# Side-chain replacements in a nanobody designed against ribosomal protein uL29

The target was large ribosomal subunit protein uL29 from Chloroflexota.

Target sequence: MRAKEVREMSLEKAEETLEDAREAFFKLRFQFATGQLPDTSKLRTARREIARIATVVREMERAQEVSK

Starting nanobody, numbered sequentially along the chain: DVQLVESGGGLVQAGGSLRVSCAASGRTSGIYIMGWFRQAPGKEREFVAAISVRSGRTYYADSVKGRFTISRDSAKNTVYLQMNSLKPEDTAVYYCAADEQIIDYYRGEVTTTIYWGQGTQVTVSS

Here is the predicted structure of the unmutated complex.
Amino acid sequence: MRAKEVREMSLEKAEETLEDAREAFFKLRFQFATGQLPDTSKLRTARREIARIATVVREMERAQEVSK
Amino acid sequence: DVQLVESGGGLVQAGGSLRVSCAASGRTSGIYIMGWFRQAPGKEREFVAAISVRSGRTYYADSVKGRFTISRDSAKNTVYLQMNSLKPEDTAVYYCAADEQIIDYYRGEVTTTIYWGQGTQVTVSS
């Protein structure tokens, strides 16, 4: 998911999207830990996805704090 | 570091109930998910249940859905696993786990660590 798509969301939806990405990463890490993840490149992809979404959510949170 | 202390394991008859708990202490601010795994003799450690610290979303292995309930006391950083309708195949060492995800939004990086408890034995007799 691209940062532009996240910025077009409400803060609530963007936070849900981040939660979904963190959950997906959690599932992959447990698959890896149990020897059940054949494609470990998925770990890097999922990690970068979290970082991208989290940066945008943080920007949106800070913008909301300033407007108050 | 995060420390996990399990309690509540024991011996119970099939069809019975048991509640195990796991208290997290130390640097817990980065913990995203807490949950339970189990390992029966001669088998690999398997996922049982987890709860998101932020959202409260719960996740269950198919083998325990409808019988086990995970919950969290946010004031105490403690998770509970209520195990009902226990079967002999639920016999295992139950491990608490905490998944730390630390996001560095300046560098665009995520650091992860899984912490494990020492385990508590649950034995279900027929």

All structures and effects on binding were computed by a model, not measured.

## Step 1. Y105->H and V110->I

Two CDR3 replacements, Y105->H and V110->I, left predicted binding about the same. H105 kept the tyrosine's contact with target R58, and also touched target A54 and hydrogen-bonded to its backbone. I110 still met target R47 and I50 but exchanged A51 for F25, while binder I103 lost target I50. These changes may have offset one another. The starting sequence remained the working design.

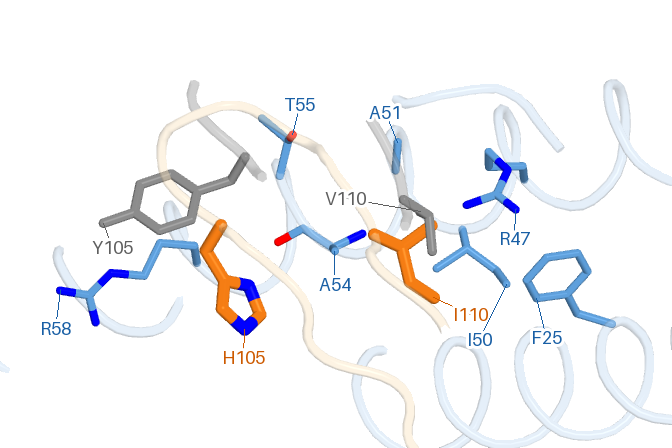
Binder Y105->H and V110->I near target F25, R47, I50, A54 and R58, with old side chains gray, new ones orange and target residues blue. Each close-up shows one of several predicted models, with close polar atoms joined by dashes; the discussion ignores those that don't recur across predictions.

## Step 2. R54->F and I114->F

With R54->F in CDR2 and I114->F in CDR3, the nanobody was about as likely to bind, by the model. F54 removed a positive charge near target R22 and lay against target E19. F114 added target R29 to the existing contact with target F30. The added aromatic surface brought no evident benefit, and neither replacement was kept.

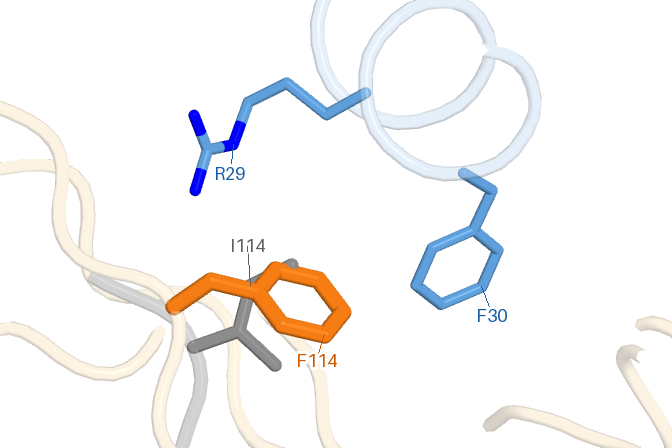
Binder I114->F beside target R29 and F30.

## Step 3. I103->G and E109->S

The CDR3 pair I103->G and E109->S was predicted to bind worse and was discarded. I103 had rested on target R22, I50 and A54, whereas E109 only grazed target A51. The variant could not be placed reliably on the target, so its contacts were unknown. Glycine removes a hydrophobic side chain and loosens the backbone, making position 103 the more plausible cause.

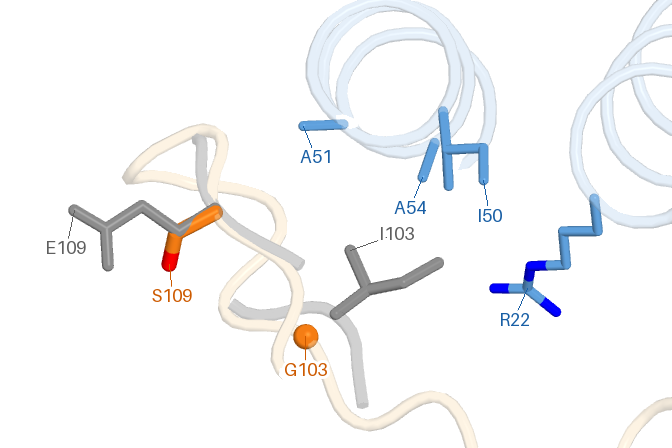
Binder I103->G and E109->S with target R22, I50, A51 and A54.

## Step 4. S52->T and R57->K

Predicted binding hardly moved after S52->T and R57->K in CDR2. Like the serine, T52 made only marginal contact with target E19. R57 had formed salt bridges with target D20 and E23, of which lysine retained the first. Binder Y32 also lost its hydrogen bond to the backbone of target E19. These polar contacts appeared dispensable, but the working design stayed as it was.

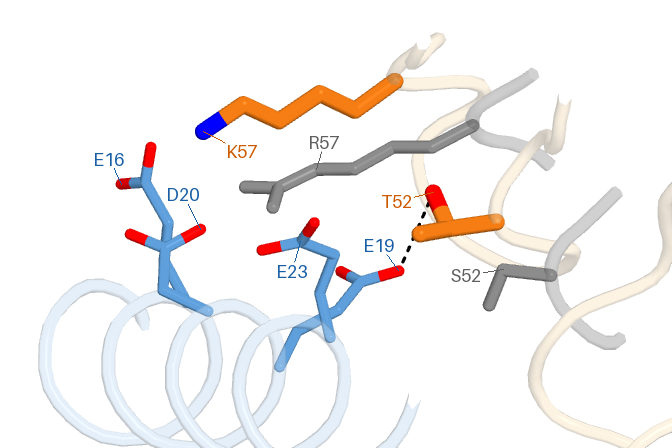
Binder S52->T and R57->K near target E16, E19, D20 and E23.

## Step 5. Y32->F and T112->A

Y32->F in CDR1 and T112->A in CDR3 made the nanobody more likely to bind, by the model, and both entered the working design. Lacking the hydroxyl, F32 gave up the hydrogen bonds to target E19 but lay against E19, R22 and now E23. The backbone of binder S55 bonded to target E19 instead. A112 preserved the threonine's contacts with target F25 and R29. Nonpolar packing seemed sufficient at both positions, although their contributions were not separated.

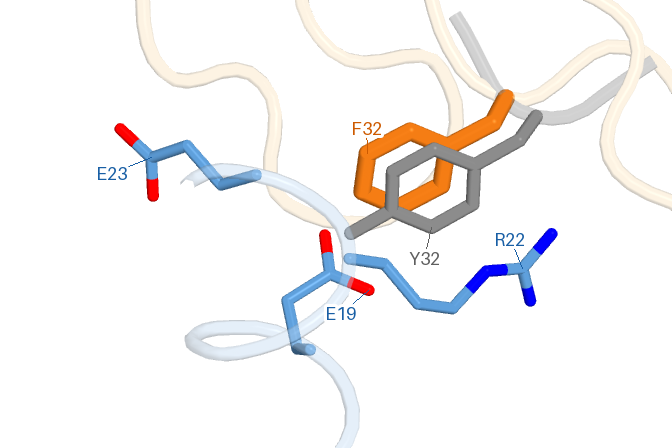
Binder Y32->F against target E19, R22 and E23.

## Step 6. I33->A and Y106->D

Adding I33->A in CDR1 and Y106->D in CDR3 gave a design predicted to bind better, and both were carried forward. Y106 had no stable partner, whereas D106 formed a salt bridge with target R58. A33 still touched target F26. Binder F32, A50 and F37 gained contacts with target F26, F30 and T34, respectively, while binder F32, S52 and S55 lost contacts with target E19. The gain could have reflected the new charge pair, a closer fit around the smaller alanine, or both.

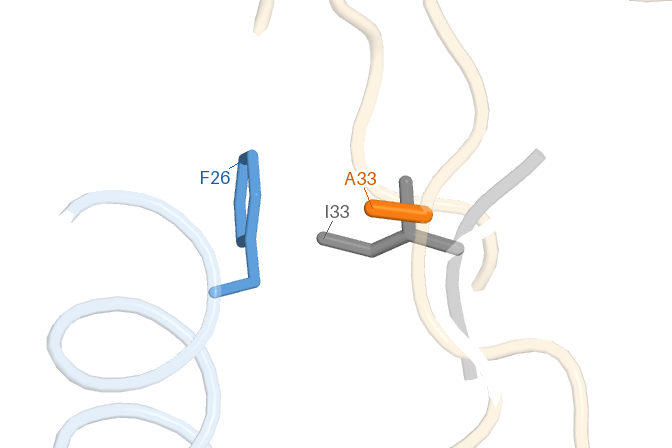
Binder I33->A next to target F26.

## Step 7. G30->Y and S52->V

The variant carrying G30->Y in CDR1 and S52->V in CDR2 was more likely to bind, by the model, and became the working design. Y30 only brushed target R22, where glycine had made no lasting contact. V52 traded the serine's hydrogen bond to target E23 for packing against E23 and F26, and binder Y59 gained a hydrogen bond to target K27. Binder S55, D99 and Q101 lost contacts with target E23, F30 and F25, respectively. Nonpolar cover for target F26 was a plausible explanation, though valine was not tested alone.

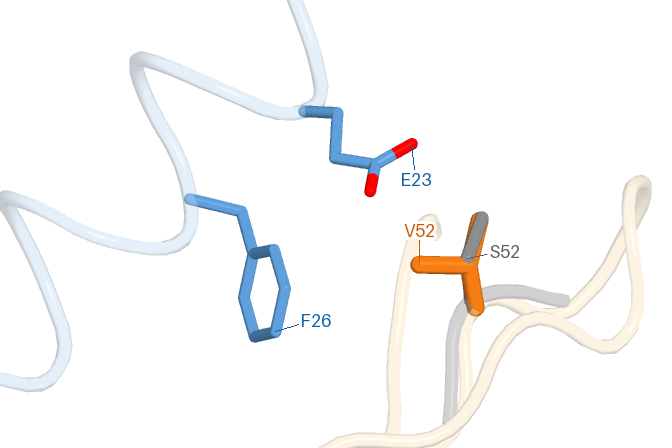
Binder S52->V beside target E23 and F26.

## Step 8. D99->G and I103->P

After D99->G and I103->P in CDR3, the nanobody was predicted to bind far worse. D99 had touched target F26 and formed a salt bridge with target R29, and I103 had lain against target R22 and I50. Neither new residue held a consistent contact. Binder V110 lost target A51, and the backbone hydrogen bond to target R29 moved from binder T113 to A112, suggesting a disturbed loop. The pair was dropped.

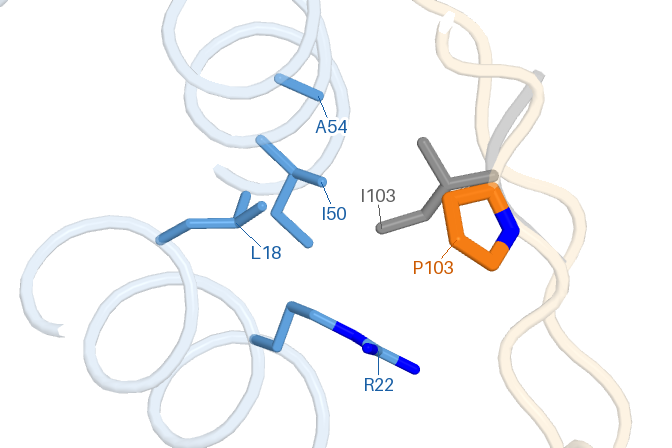
Binder I103->P with target L18, R22, I50 and A54.

## Step 9. I103->E and T111->Y

By the model, I103->E with T111->Y in CDR3 made binding far less likely, and neither was retained. E103 still reached target R22 and I50 and added a salt bridge to R22. Y111, like the threonine, scarcely met target R47. However, binder Q101 lost its backbone hydrogen bond to target R22, Y105 lost target L18, and D106 lost its salt bridge to target R58. A charge in this partly hydrophobic site may have unsettled the surrounding loop.

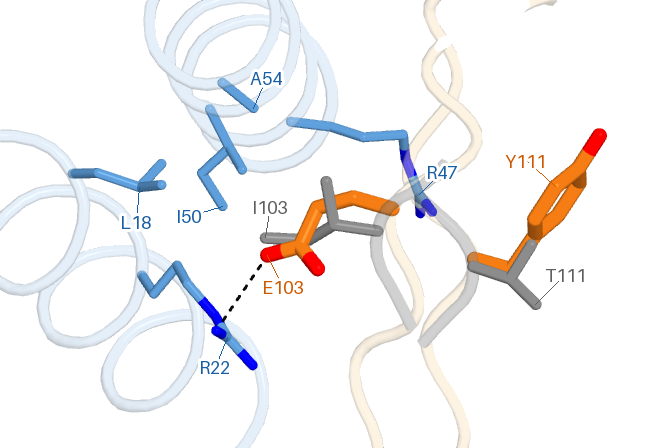
Binder I103->E and T111->Y near target L18, R22, R47 and I50.

## Step 10. A33->N and I114->L

The combination of A33->N in CDR1 and I114->L in CDR3 was predicted to bind much worse and was set aside. N33 remained against target F26. I114 had packed against target R29 and F30, but leucine only skimmed target R29 and A33. Binder T113 lost its backbone hydrogen bond to target R29, and binder W116 lost target A33. Either a polar amide beside the aromatic ring or looser packing at the end of CDR3 could have been responsible.

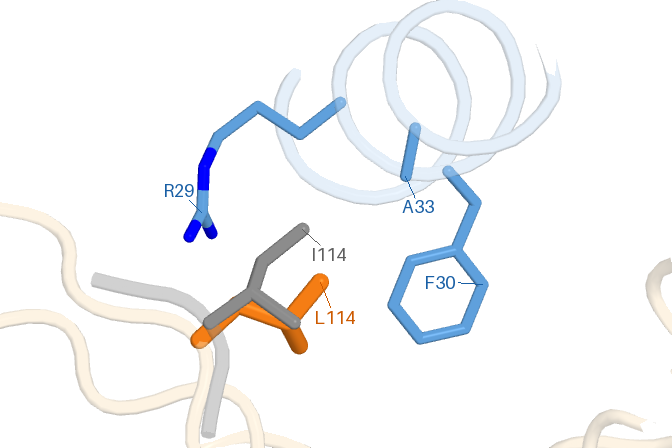
Binder I114->L near target R29, F30 and A33.

## Step 11. I103->Y and A112->V

Enlarging two CDR3 residues, I103->Y and A112->V, left the nanobody far less likely to bind, by the model. Y103 left target R22 and I50 for A51 and A54 and hydrogen-bonded to T55. V112 kept the alanine's partners, target F25 and R29. Binder Y105 lost target L18 and A54, and the salt bridge from binder D106 to target R58 broke. The extra bulk may have displaced the loop, and the working design was unchanged.

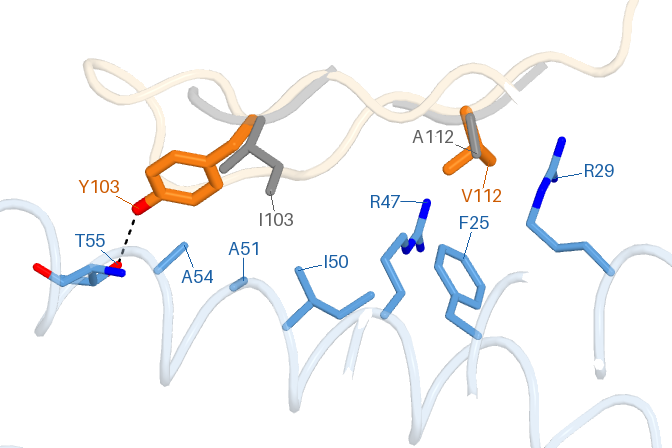
Binder I103->Y and A112->V with target F25, R29, I50, A51, A54 and T55.

## Step 12. F32->Y and G35->S

Predicted binding worsened with F32->Y and G35->S in CDR1, so both were rejected. Y32 retained the phenylalanine's packing and added hydrogen bonds to target E19 and the E23 backbone. S35 pressed against target F30, which glycine had hardly reached. Meanwhile, binder V52 lost target E23, and binder Y59 lost its hydrogen bond to target K27. The new CDR1 contacts may have come at the expense of the CDR2 fit.

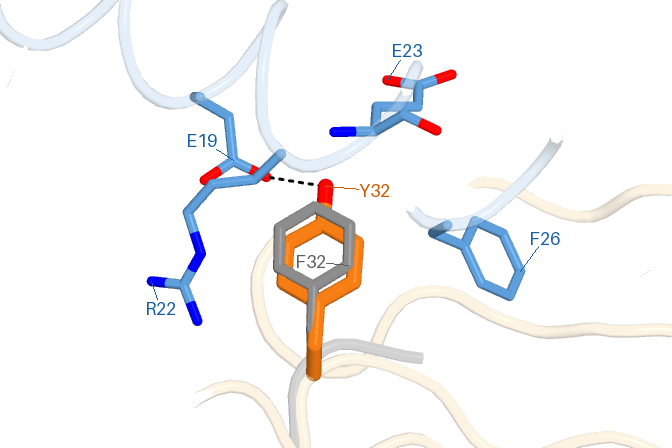
Binder F32->Y among target E19, R22, E23 and F26.

## Step 13. R54->H and V110->L

A design with R54->H in CDR2 and V110->L in CDR3 was less likely to bind, by the model, and was not kept. In the working design, R54 formed a salt bridge with target E19, and histidine preserved only the packing. L110 exchanged target A51 for F25, and binder I103 gained target L18. Similar changes at these positions had been tolerated in steps 1 and 2, when R54 lacked that bridge, so its loss was a possible cause.

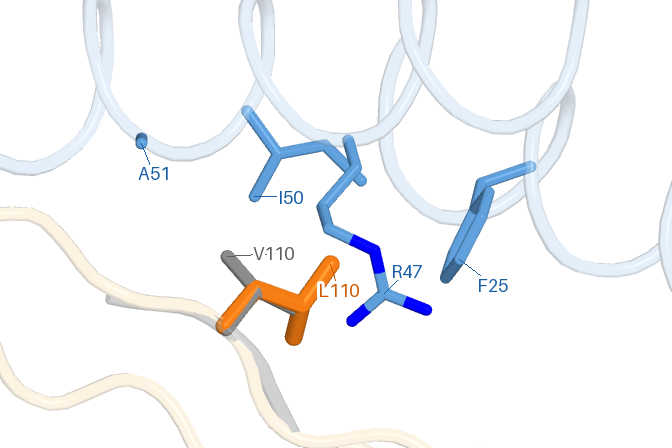
Binder V110->L beside target F25, R47, I50 and A51.

## Step 14. F32->Y and Y105->P

Pairing F32->Y in CDR1 with Y105->P in CDR3 made no appreciable difference to predicted binding, and neither was adopted. Y32 again hydrogen-bonded to target E19 and E23, while binder V52 and Y59 lost packing against E23. P105 gave up target L18, kept A54 and R58, and made a backbone hydrogen bond with target T55. The decline in step 12 might therefore have come from G35->S, unless proline compensated for the tyrosine here.

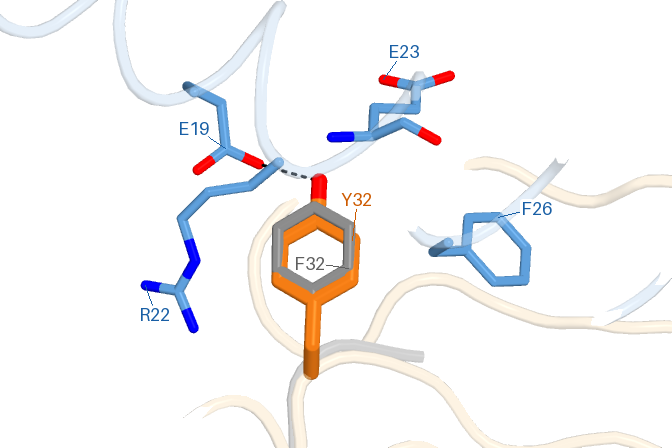
Binder F32->Y with target E19, R22, E23 and F26.

## Step 15. R57->F and D99->G

The nanobody was predicted to bind worse with R57->F in CDR2 and D99->G in CDR3, and both were discarded. F57 lost the salt bridge to target E23 and barely reached that residue. G99 lost target F26 and the salt bridge to target R29, whose hydrogen bond to the binder backbone again shifted from T113 to A112. Both variants containing G99 thus fared poorly, consistent with a role for the aspartate.

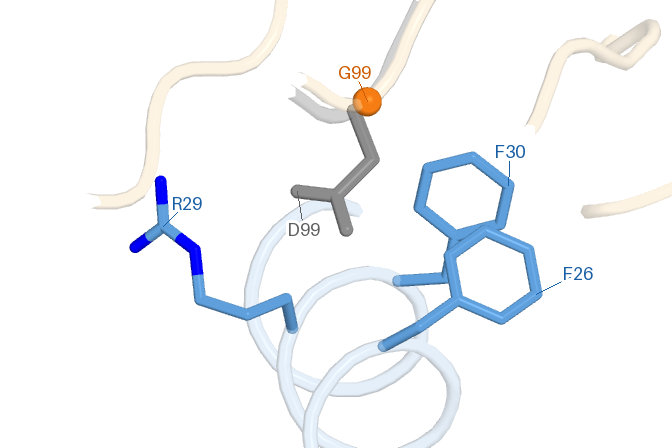
Binder D99->G near target F26, R29 and F30.

## Step 16. R57->S and D106->E

R57->S in CDR2 and D106->E in CDR3 left the design about equally likely to bind, by the model, and were not carried forward. S57 gave up the salt bridge to target E23, while E106 paired with target R58 and R62 as aspartate did in the working design. Either acid apparently served at position 106. The tolerated loss of R57 also pointed to D99->G as the likelier cause in step 15.

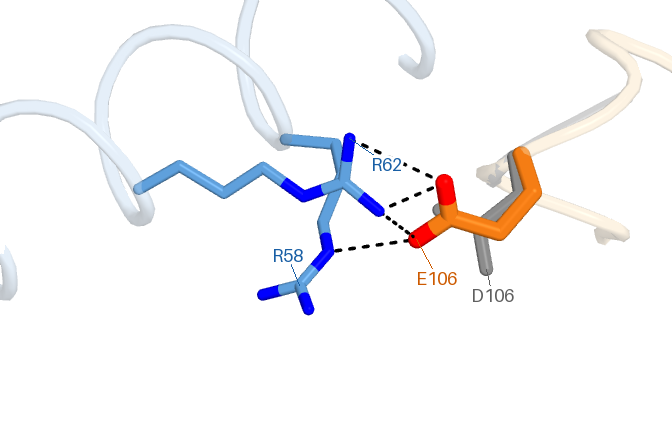
Binder D106->E facing target R58 and R62.

## The final design and what the predictions favored

The best design was the one reached in step 7, carrying G30->Y, Y32->F, I33->A, S52->V, Y106->D and T112->A. It was predicted to bind far better than the starting nanobody, with a confidently modelled interface.

Final sequence: DVQLVESGGGLVQAGGSLRVSCAASGRTSYIFAMGWFRQAPGKEREFVAAIVVRSGRTYYADSVKGRFTISRDSAKNTVYLQMNSLKPEDTAVYYCAADEQIIDYDRGEVTATIYWGQGTQVTVSS

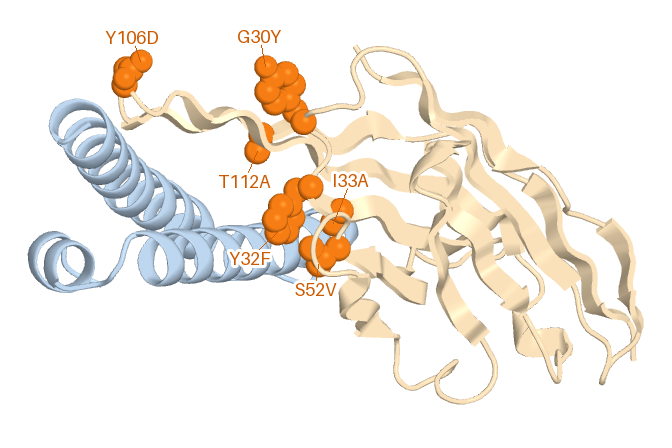
The final complex, with the target pale blue, the binder pale orange and side chains that differ from the start as orange spheres.

The predictions favored a largely nonpolar surface around target F26 and F30, supplied by binder F32, A33, A50, V52, Y59 and I114 and framework residues F37 and F47. In CDR3, they favored isoleucine at 103 against target R22 and I50, valine at 110 against target R47, I50 and A51, and a small residue at 112 against target F25 and R29. Acidic side chains suited the target's arginines, with binder D99 facing R29 and aspartate or glutamate at 106 facing R58 and R62. Binder Q101 hydrogen-bonded to target R22, and binder R54 paired with target E19, while binder positions 57 and 105 were more permissive.

Because replacements came in pairs, individual preferences remained inferences. The predictions argued most consistently against replacing binder I103 with a flexible, rigid, charged or bulky residue and against removing the acid at 99. They more tentatively disfavored asparagine at 33, serine at 35, histidine at 54, valine at 112 and leucine at 110 or 114.